Antibody mutations at the RWD domain of mouse RNF25

The target is the RWD domain of the mouse E3 ubiquitin-protein ligase RNF25: SEVEVLESIYLDELQVMKGNGRSPWEIFITLHPATAEVQDSQFVCFTLVLRIPVQYPHEVPQISIRNPRGLSDEQIHKISQALGHVAKEGLGTAMLYELIEKGKEILTDN

The starting binder is an antibody Fv: VH: QVQLVQSGAEVKKPGSSVKVSCKASGYTSTVNPFSWVRQAPGQGLEWMGRILPVLGYTNYAQKFQGRVTITADKSTSTAYMELSSLRSEDTAVYYCARREISSLGDDAKEYWGQGTTVTVSS VL: QSVLTQPPSASGTPGQRVTISCSGSSSNIGLFGANWYQQLPGTAPKLLIYDDDLRARGVPDRFSGSKSGTSASLAISGLQSEDEADYYCAAIDSSLAERVFGGGIKLTVL

Predicted structure:
Amino acid sequence: SEVEVLESIYLDELQVMKGNGRSPWEIFITLHPATAEVQDSQFVCFTLVLRIPVQYPHEVPQISIRNPRGLSDEQIHKISQALGHVAKEGLGTAMLYELIEKGKEILTDN
Amino acid sequence: QVQLVQSGAEVKKPGSSVKVSCKASGYTSTVNPFSWVRQAPGQGLEWMGRILPVLGYTNYAQKFQGRVTITADKSTSTAYMELSSLRSEDTAVYYCARREISSLGDDAKEYWGQGTTVTVSS
Amino acid sequence: QSVLTQPPSASGTPGQRVTISCSGSSSNIGLFGANWYQQLPGTAPKLLIYDDDLRARGVPDRFSGSKSGTSASLAISGLQSEDEADYYCAAIDSSLAERVFGGGIKLTVL
Repeated sequence: SEVEVLESIYLDELQVMKGNGRSPWEIFITLHPATAEVQDSQFVCFTLVLRIPVQYPHEVPQISIRNPRGLSDEQIHKISQALGHVAKEGLGTAMLYELIEKGKEILTDN
Repeated sequence: QVQLVQSGAEVKKPGSSVKVSCKASGYTSTVNPFSWVRQAPGQGLEWMGRILPVLGYTNYAQKFQGRVTITADKSTSTAYMELSSLRSEDTAVYYCARREISSLGDDAKEYWGQGTTVTVSS
Repeated sequence: QSVLTQPPSASGTPGQRVTISCSGSSSNIGLFGANWYQQLPGTAPKLLIYDDDLRARGVPDRFSGSKSGTSASLAISGLQSEDEADYYCAAIDSSLAERVFGGGIKLTVL
């Protein structure tokens, strides 16, 4: 499944809360800039939370940002908007990898 | 400068196939989809499908399901659209497009190729 | 048969404000909002408005968008002769899992 692919890509970075008939699956991953070799870059991060509805991928996942560091409220809002766009563009097929990688790109570019 | 450059015009016979390429240059994001849109002469825009180029997931409009194949080569930043079993009503300009989704909140920009005219004549 | 409905034409005079409409449904505009495109003769479409009311990069602020329920509007203030073009609304439709375009509206500047 898509989640198994993500687990093989991200390994211990990805935390998965498996769903059941009543609760959706949730994925947690803390994102850092790809260039986080330098100490200042290491302080910019957030945890991406993707709540996967039953109708996924025919409904987009619910996107939440938790525990942001080094980011203003305005930046957090704009990251959420950008990720929302990525999710909409992926409707109909698996898109969780693209969401995670876009989050990383946003942090790296800034 | 971000630019999408498409392959040249083609004249095809009914029943054949066409494969149009779309090369992106200057683009910074690797995850953004390549979308394909066509426009018959004097007609409106018609979305054909898109590909998420890293893992290759595709979504096609139902009208083209079974005739269209969209692929991508992420190493060359090039997408391809192949339409099979061509008919005269497939005569159109075919566009590729990519939206650059702004990181941290200034804006969006959408880049379109120059268009590829495909003429299907018997 | 367009999923999104636009009138076939509209007209205005230089300096006037014109409004172009697009009717959708709860599965498209109502859920994911609308985008607007301008197409000058012989050219590729150009994104004007995304997410109902956000202007794309480089688009003058005399172009504005709005949404009410399942319908979207594009307003052009200070109409200029170069605004004579075809205008398309677009949306992502959840039930089709497709991007859909309206039939287009030809704007004539008299």

The site spans two target helices and the loop between them. It mixes charged side chains (Lys88, Glu89, Glu98, Lys102, Glu105) with surfaces for packing (Ile79, His85, Leu91, Ala94, Tyr97, Ile106). The heavy chain covers most of it, while the light chain gathers around His85 and Lys88.

Numbering runs sequentially along each chain. Binder residues are marked heavy-chain or light-chain, and all other numbered residues belong to the target. Every structure and every verdict on binding here comes from computation, not measurement.

1. Heavy-chain Leu52, in CDR-H2, rests against target Met95 and Glu98. True or false: mutating it to Phe strengthens predicted binding? True, and by a large margin, so this candidate becomes the running best. The ring lies against Glu89, Gly90 and Glu98, and heavy-chain Asn32 gains a hydrogen bond to Lys102. The broader side chain probably fills the space between the helices better than leucine does.

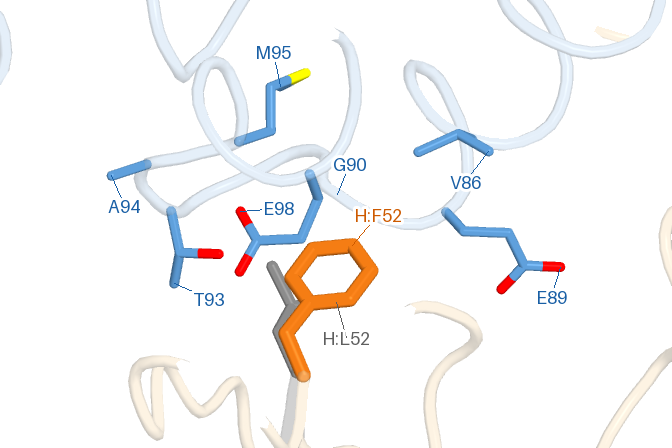
Heavy-chain Leu52 to Phe near target Glu89, Gly90 and Glu98, with the old side chain gray, the new one orange and target residues blue. Each close-up shows one of several predicted models, with close polar atoms joined by dashes; some don't hold up in repeat predictions, and the text doesn't count them.

2. The next candidate combines heavy-chain Phe52 to Asn, light-chain Phe32 to Trp and light-chain Ile92 to Tyr. Both old light-chain residues touch Lys88, and the phenylalanine also meets Val60. What is the effect on affinity? None is discernible in the prediction, and the running best stays. The pose shifts: asparagine hydrogen-bonds to Glu98, while both new aromatics reach Leu91. These contacts may offset the loss of the heavy-chain ring.

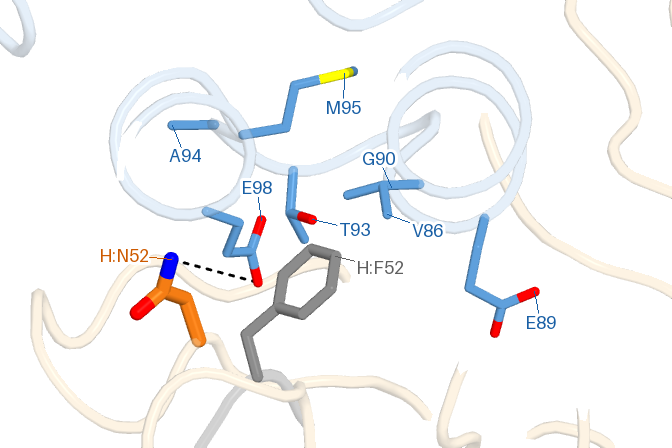
Heavy-chain Phe52 to Asn, with target Glu89, Gly90 and Glu98.

3. Heavy-chain Val31 contacts Glu98 and Glu101, heavy-chain Thr58 grazes Thr93, and light-chain Ile92 leans on Lys88. Would mutating them to Trp, Ser and Asp, respectively, give weaker binding than the running best? Yes, predicted binding is far weaker, and the candidate is dropped. No reliable pose emerges to explain this. Crowding by tryptophan is plausible, but no single mutation can be blamed.

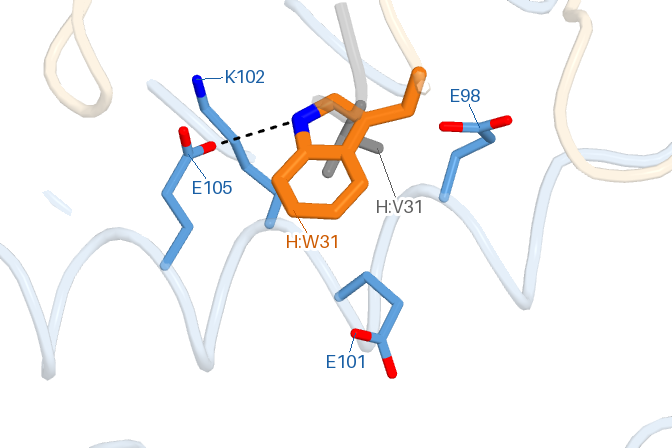
Heavy-chain Val31 to Trp, with target Glu98, Glu101, Lys102 and Glu105.

4. Consider heavy-chain Thr30 to His, Val31 to Lys and Leu55 to Lys. The threonine's backbone bonds to Glu105, the valine touches Glu98 and Glu101, and the leucine meets Tyr97. Is a colleague right to expect poorer binding? No, predicted binding is comparable, and nothing is carried forward. Heavy-chain Lys31 forms a salt bridge with Glu105 and heavy-chain Lys55 still meets Tyr97, but histidine finds no stable partner. Lost hydrogen bonds to Glu105 and Lys102 may cancel the gain.

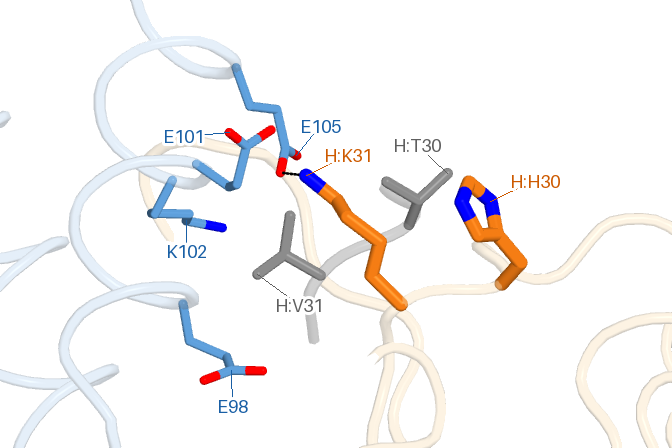
Heavy-chain Val31 to Lys and Thr30 to His, with target Glu101, Lys102 and Glu105.

5. Light-chain Asp51, in CDR-L2, lies against His85, hydrogen-bonds to it and forms a salt bridge with Lys88. True or false: mutating it to Asn strengthens binding? False; predicted binding gets weaker, so aspartate stays. Asparagine still touches His85 but makes neither polar interaction. Since the two side chains are nearly the same size, the negative charge beside Lys88 is probably what matters.

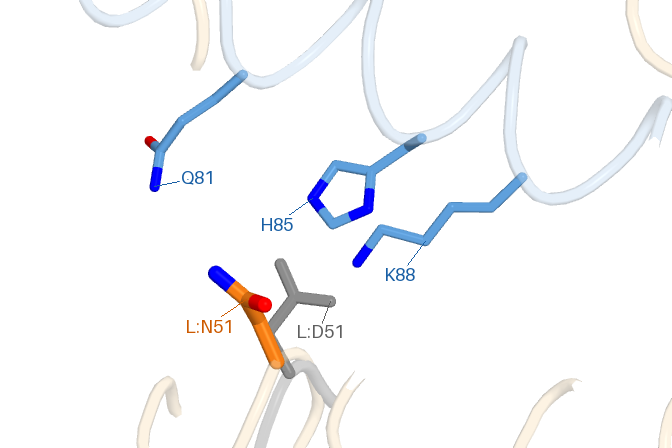
Light-chain Asp51 to Asn, with target Gln81, His85 and Lys88.

6. How do heavy-chain Thr30 to His, Val54 to Ile and Asn59 to Leu affect affinity? The old residues, in order, bond to Glu105, touch Tyr97 and bond to the Leu91 backbone. Computed affinity hardly moves, and the running best stands. Histidine only brushes Glu105, isoleucine keeps the Tyr97 contact, and leucine settles against Gly92 and Thr93. Packing seems to replace hydrogen bonding at about equal value.

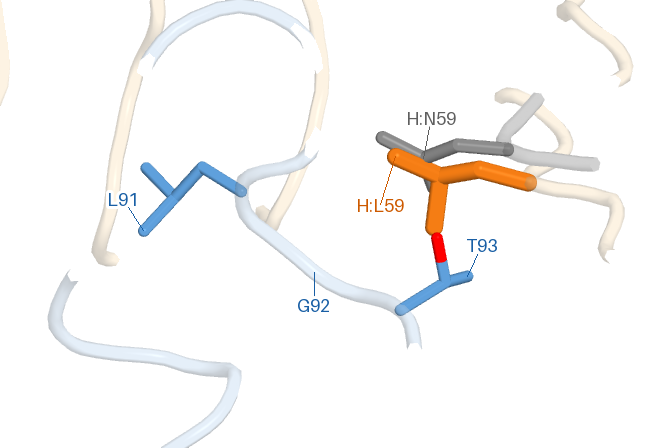
Heavy-chain Asn59 to Leu, with target Leu91, Gly92 and Thr93.

7. Take heavy-chain Phe52 to His, Ile101 to Gln and Ser103 to Lys. The phenylalanine covers Glu89, Gly90 and Glu98, while in CDR-H3 the isoleucine meets His85 and Lys102 and the serine meets Ile106. Would this candidate bind less well than the running best? Yes, far less well in the prediction, and it is set aside. Its pose is too uncertain to read. Lost nonpolar packing or repulsion from target lysines could contribute.

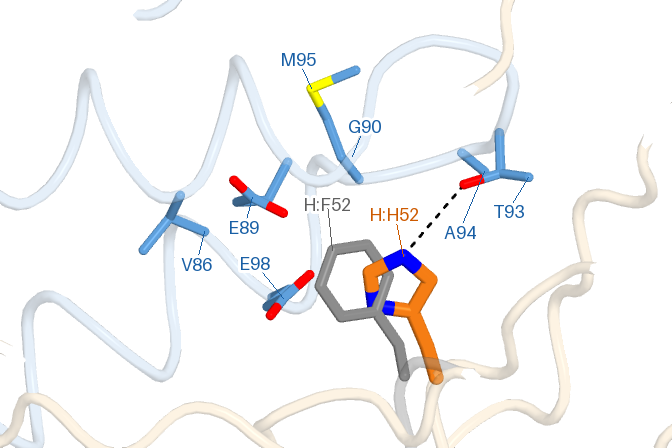
Heavy-chain Phe52 to His, with target Glu89, Gly90 and Glu98.

8. A colleague expects poorer binding from heavy-chain Arg99 to Phe, Ile101 to Ser and Gly105 to Glu. Of these CDR-H3 residues, only the isoleucine has steady contacts, with His85 and Lys102. Is the colleague right? No, predicted binding is stronger, and this becomes the running best. Phenylalanine now lies against His85, serine touches Ala82, and glutamate skims Lys78 and Asn110. Aromatic packing on histidine may help, though the three mutations are not tested separately.

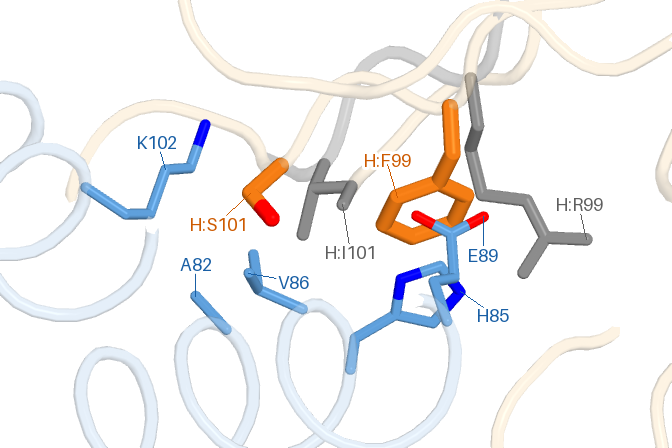
Heavy-chain Ile101 to Ser and Arg99 to Phe, with target Ala82, His85 and Glu89.

9. Heavy-chain Ser29 hydrogen-bonds to Glu105, heavy-chain Tyr57 rests on Ala94, and heavy-chain Ser103 now only grazes Lys78. True or false: mutating them to His, Met and Gln, respectively, strengthens binding? True, predicted binding improves slightly, and all three are carried forward. Methionine keeps the Ala94 contact, histidine just reaches Glu105, and glutamine brushes Asp109 and Asn110. These modest contacts do not clearly explain the gain.

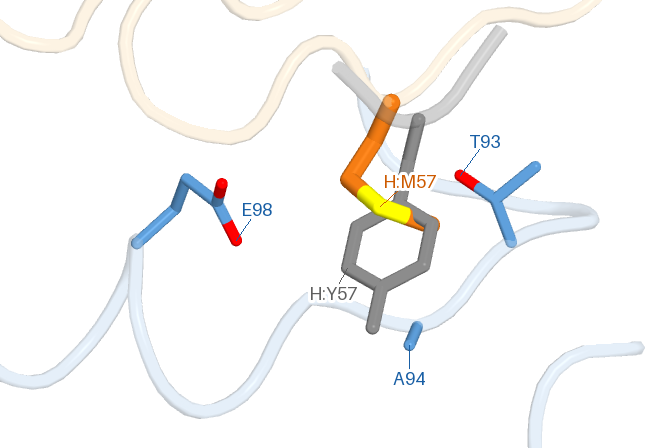
Heavy-chain Tyr57 to Met, with target Thr93, Ala94 and Glu98.

10. Heavy-chain Asn32 bonds to Lys102, light-chain Phe32 contacts Val60 and Lys88, and light-chain Ala97 touches Leu91. What happens to affinity when they become Asp, Leu and Ser, respectively? No clear change is predicted, so the running best remains. Aspartate forms a salt bridge with Lys102 but sits near Glu105, where repulsion may cancel the benefit. Leucine holds Lys88 without Val60, and serine hydrogen-bonds to His58.

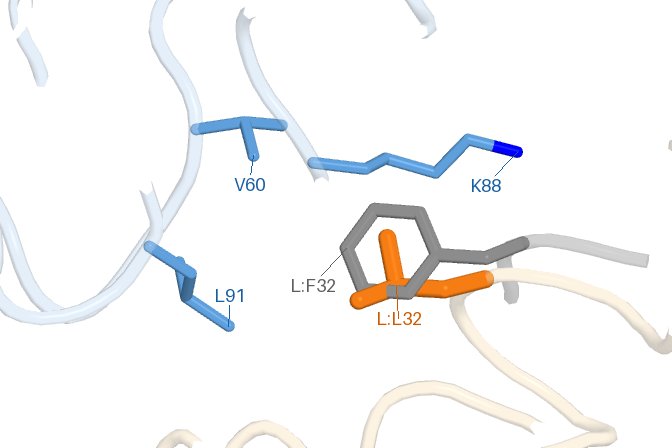
Light-chain Phe32 to Leu, with target Val60, Lys88 and Leu91.

11. Heavy-chain Gln103 makes only glancing contact with Asp109 and Asn110. Would a candidate with Asp here bind less well than the running best? No, it is predicted to bind about as well, and glutamine stays. Aspartate merely skims Lys78 and Asn110, suggesting that this side chain is too loosely engaged for the swap to matter.

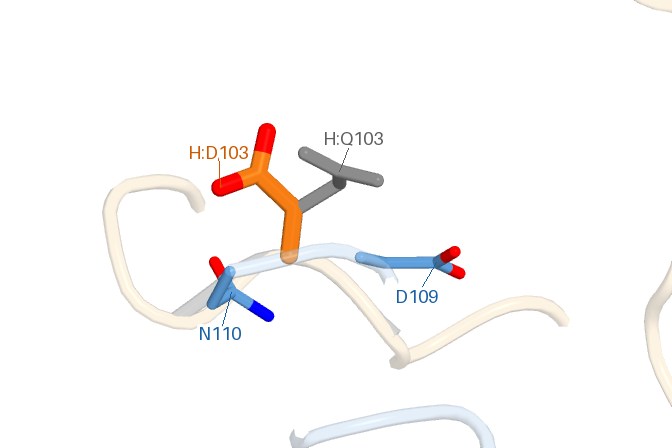
Heavy-chain Gln103 to Asp, with target Asp109 and Asn110.

12. Heavy-chain Gln103 to Asp and light-chain Phe32 to Leu return, joined by heavy-chain Ser101 to Thr. The glutamine skims Asp109 and Asn110, the phenylalanine meets Val60 and Lys88, and the serine grazes Ala82, Lys102 and Ile106. Is binding poorer, as a colleague suspects? No, modelled binding is comparable, and the running best is kept. Threonine sits against Ala82, leucine retains Lys88, and aspartate stays peripheral, apparently too small a rearrangement to matter.

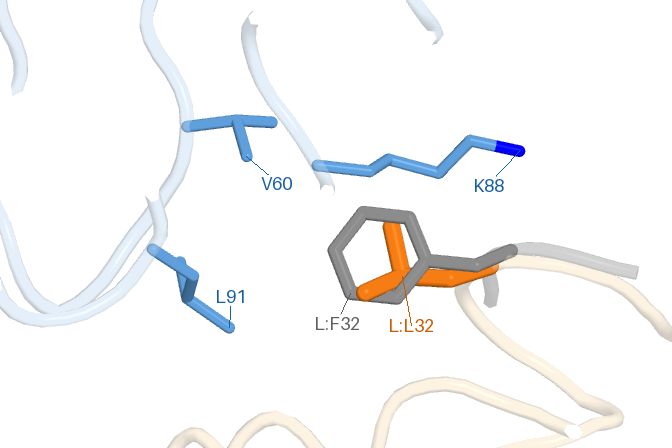
Light-chain Phe32 to Leu beside target Val60, Lys88 and Leu91.

13. Heavy-chain Arg50 hydrogen-bonds to Thr93 and the backbone from Glu89 to Leu91. Heavy-chain Met57 touches Ala94, and light-chain Ala97 touches Leu91. True or false: mutating them to Leu, His and Phe, respectively, strengthens binding? False; predicted binding is essentially unchanged, and none is adopted. Leucine loses the arginine's bonds, but histidine bonds to the Ala94 backbone and phenylalanine spreads over His58, Leu91 and Gly92, perhaps compensating.

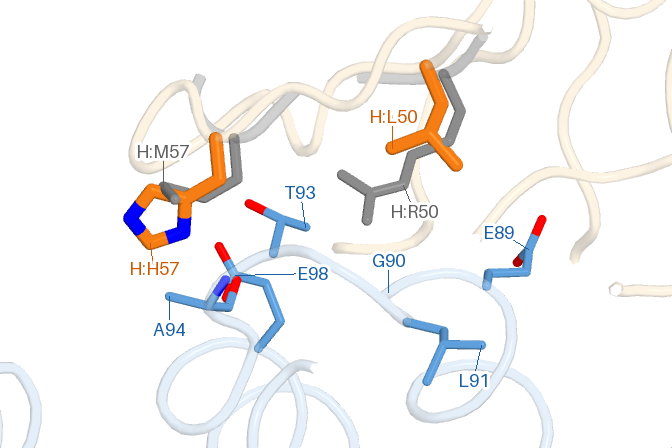
Heavy-chain Arg50 to Leu and Met57 to His, with target Glu89, Gly90, Thr93 and Ala94.

14. How does affinity respond to heavy-chain Tyr27 to Asn, heavy-chain Phe99 to Lys and light-chain Arg99 to Gln? The phenylalanine rests on His85, while the tyrosine just reaches Asp109 and the arginine Glu89. Predicted affinity stays level, leaving the running best in place. Lysine forms a salt bridge with Glu89, possibly making up for the lost ring, and neither new amide holds a steady contact.

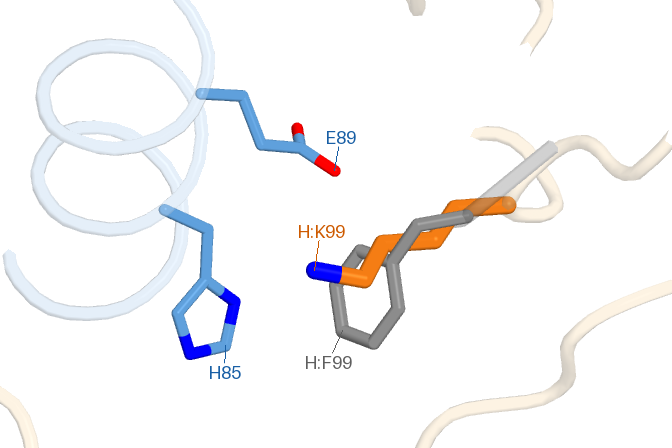
Heavy-chain Phe99 to Lys, with target His85 and Glu89.

15. Consider heavy-chain Thr30 to Asn, Met57 to Arg and Leu104 to His. The threonine bonds to Glu105, the methionine meets Ala94, and the leucine nestles among Gln75, Ile79, Ile106 and Asn110. Would this candidate bind less well? No, about as well in the prediction, and the running best holds. Asparagine bonds to Glu105 through its backbone, arginine adds a salt bridge with Glu98, and histidine bonds to Asp109 and Asn110. Polar gains may balance the lost hydrophobic packing.

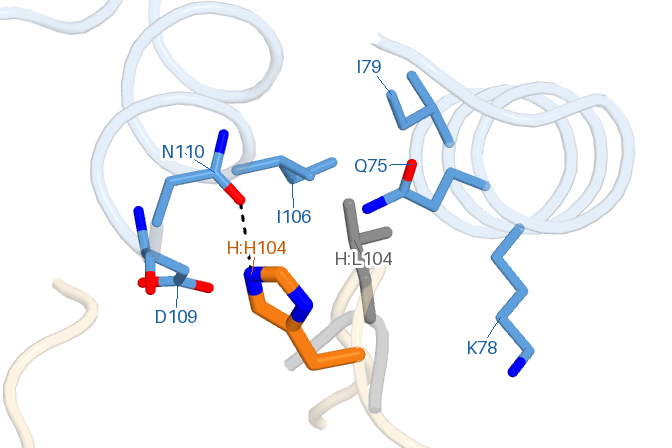
Heavy-chain Leu104 to His, with target Ile79, Ile106, Asp109 and Asn110.

The overall best is candidate 9, which includes the mutations of candidates 1 and 8 and is predicted to bind far better than the start: VH: QVQLVQSGAEVKKPGSSVKVSCKASGYTHTVNPFSWVRQAPGQGLEWMGRIFPVLGMTNYAQKFQGRVTITADKSTSTAYMELSSLRSEDTAVYYCARFESSQLEDDAKEYWGQGTTVTVSS VL: QSVLTQPPSASGTPGQRVTISCSGSSSNIGLFGANWYQQLPGTAPKLLIYDDDLRARGVPDRFSGSKSGTSASLAISGLQSEDEADYYCAAIDSSLAERVFGGGIKLTVL

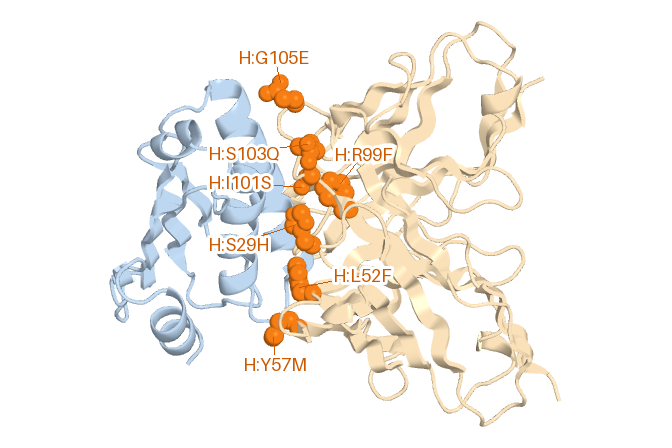
The final complex, with the target pale blue, the binder pale orange and side chains that differ from the start as orange spheres.

Against this target, the predictions most clearly favor two features, each tested alone: Phe rather than Leu at heavy-chain 52, lying between Glu89 and Glu98, and a negative charge at light-chain 51, paired with Lys88. They also favor heavy-chain Phe99, Ser101 and Glu105 as a group, with the ring against His85, and slightly favor heavy-chain His29, Met57 and Gln103 together.

Heavy-chain Arg50 supplies hydrogen bonds to the target loop, heavy-chain Leu104 packs between Ile79 and Ile106, and light-chain Phe32 covers Val60 and Lys88, although each can be replaced alongside other mutations at little predicted cost. The predictions argue against neutralizing light-chain Asp51. They strongly disfavor two combinations: heavy-chain Trp31 and Ser58 with light-chain Asp92, and the polar set of heavy-chain His52, Gln101 and Lys103. Extra salt bridges bring no predicted advantage in the candidates that give up other contacts along the way.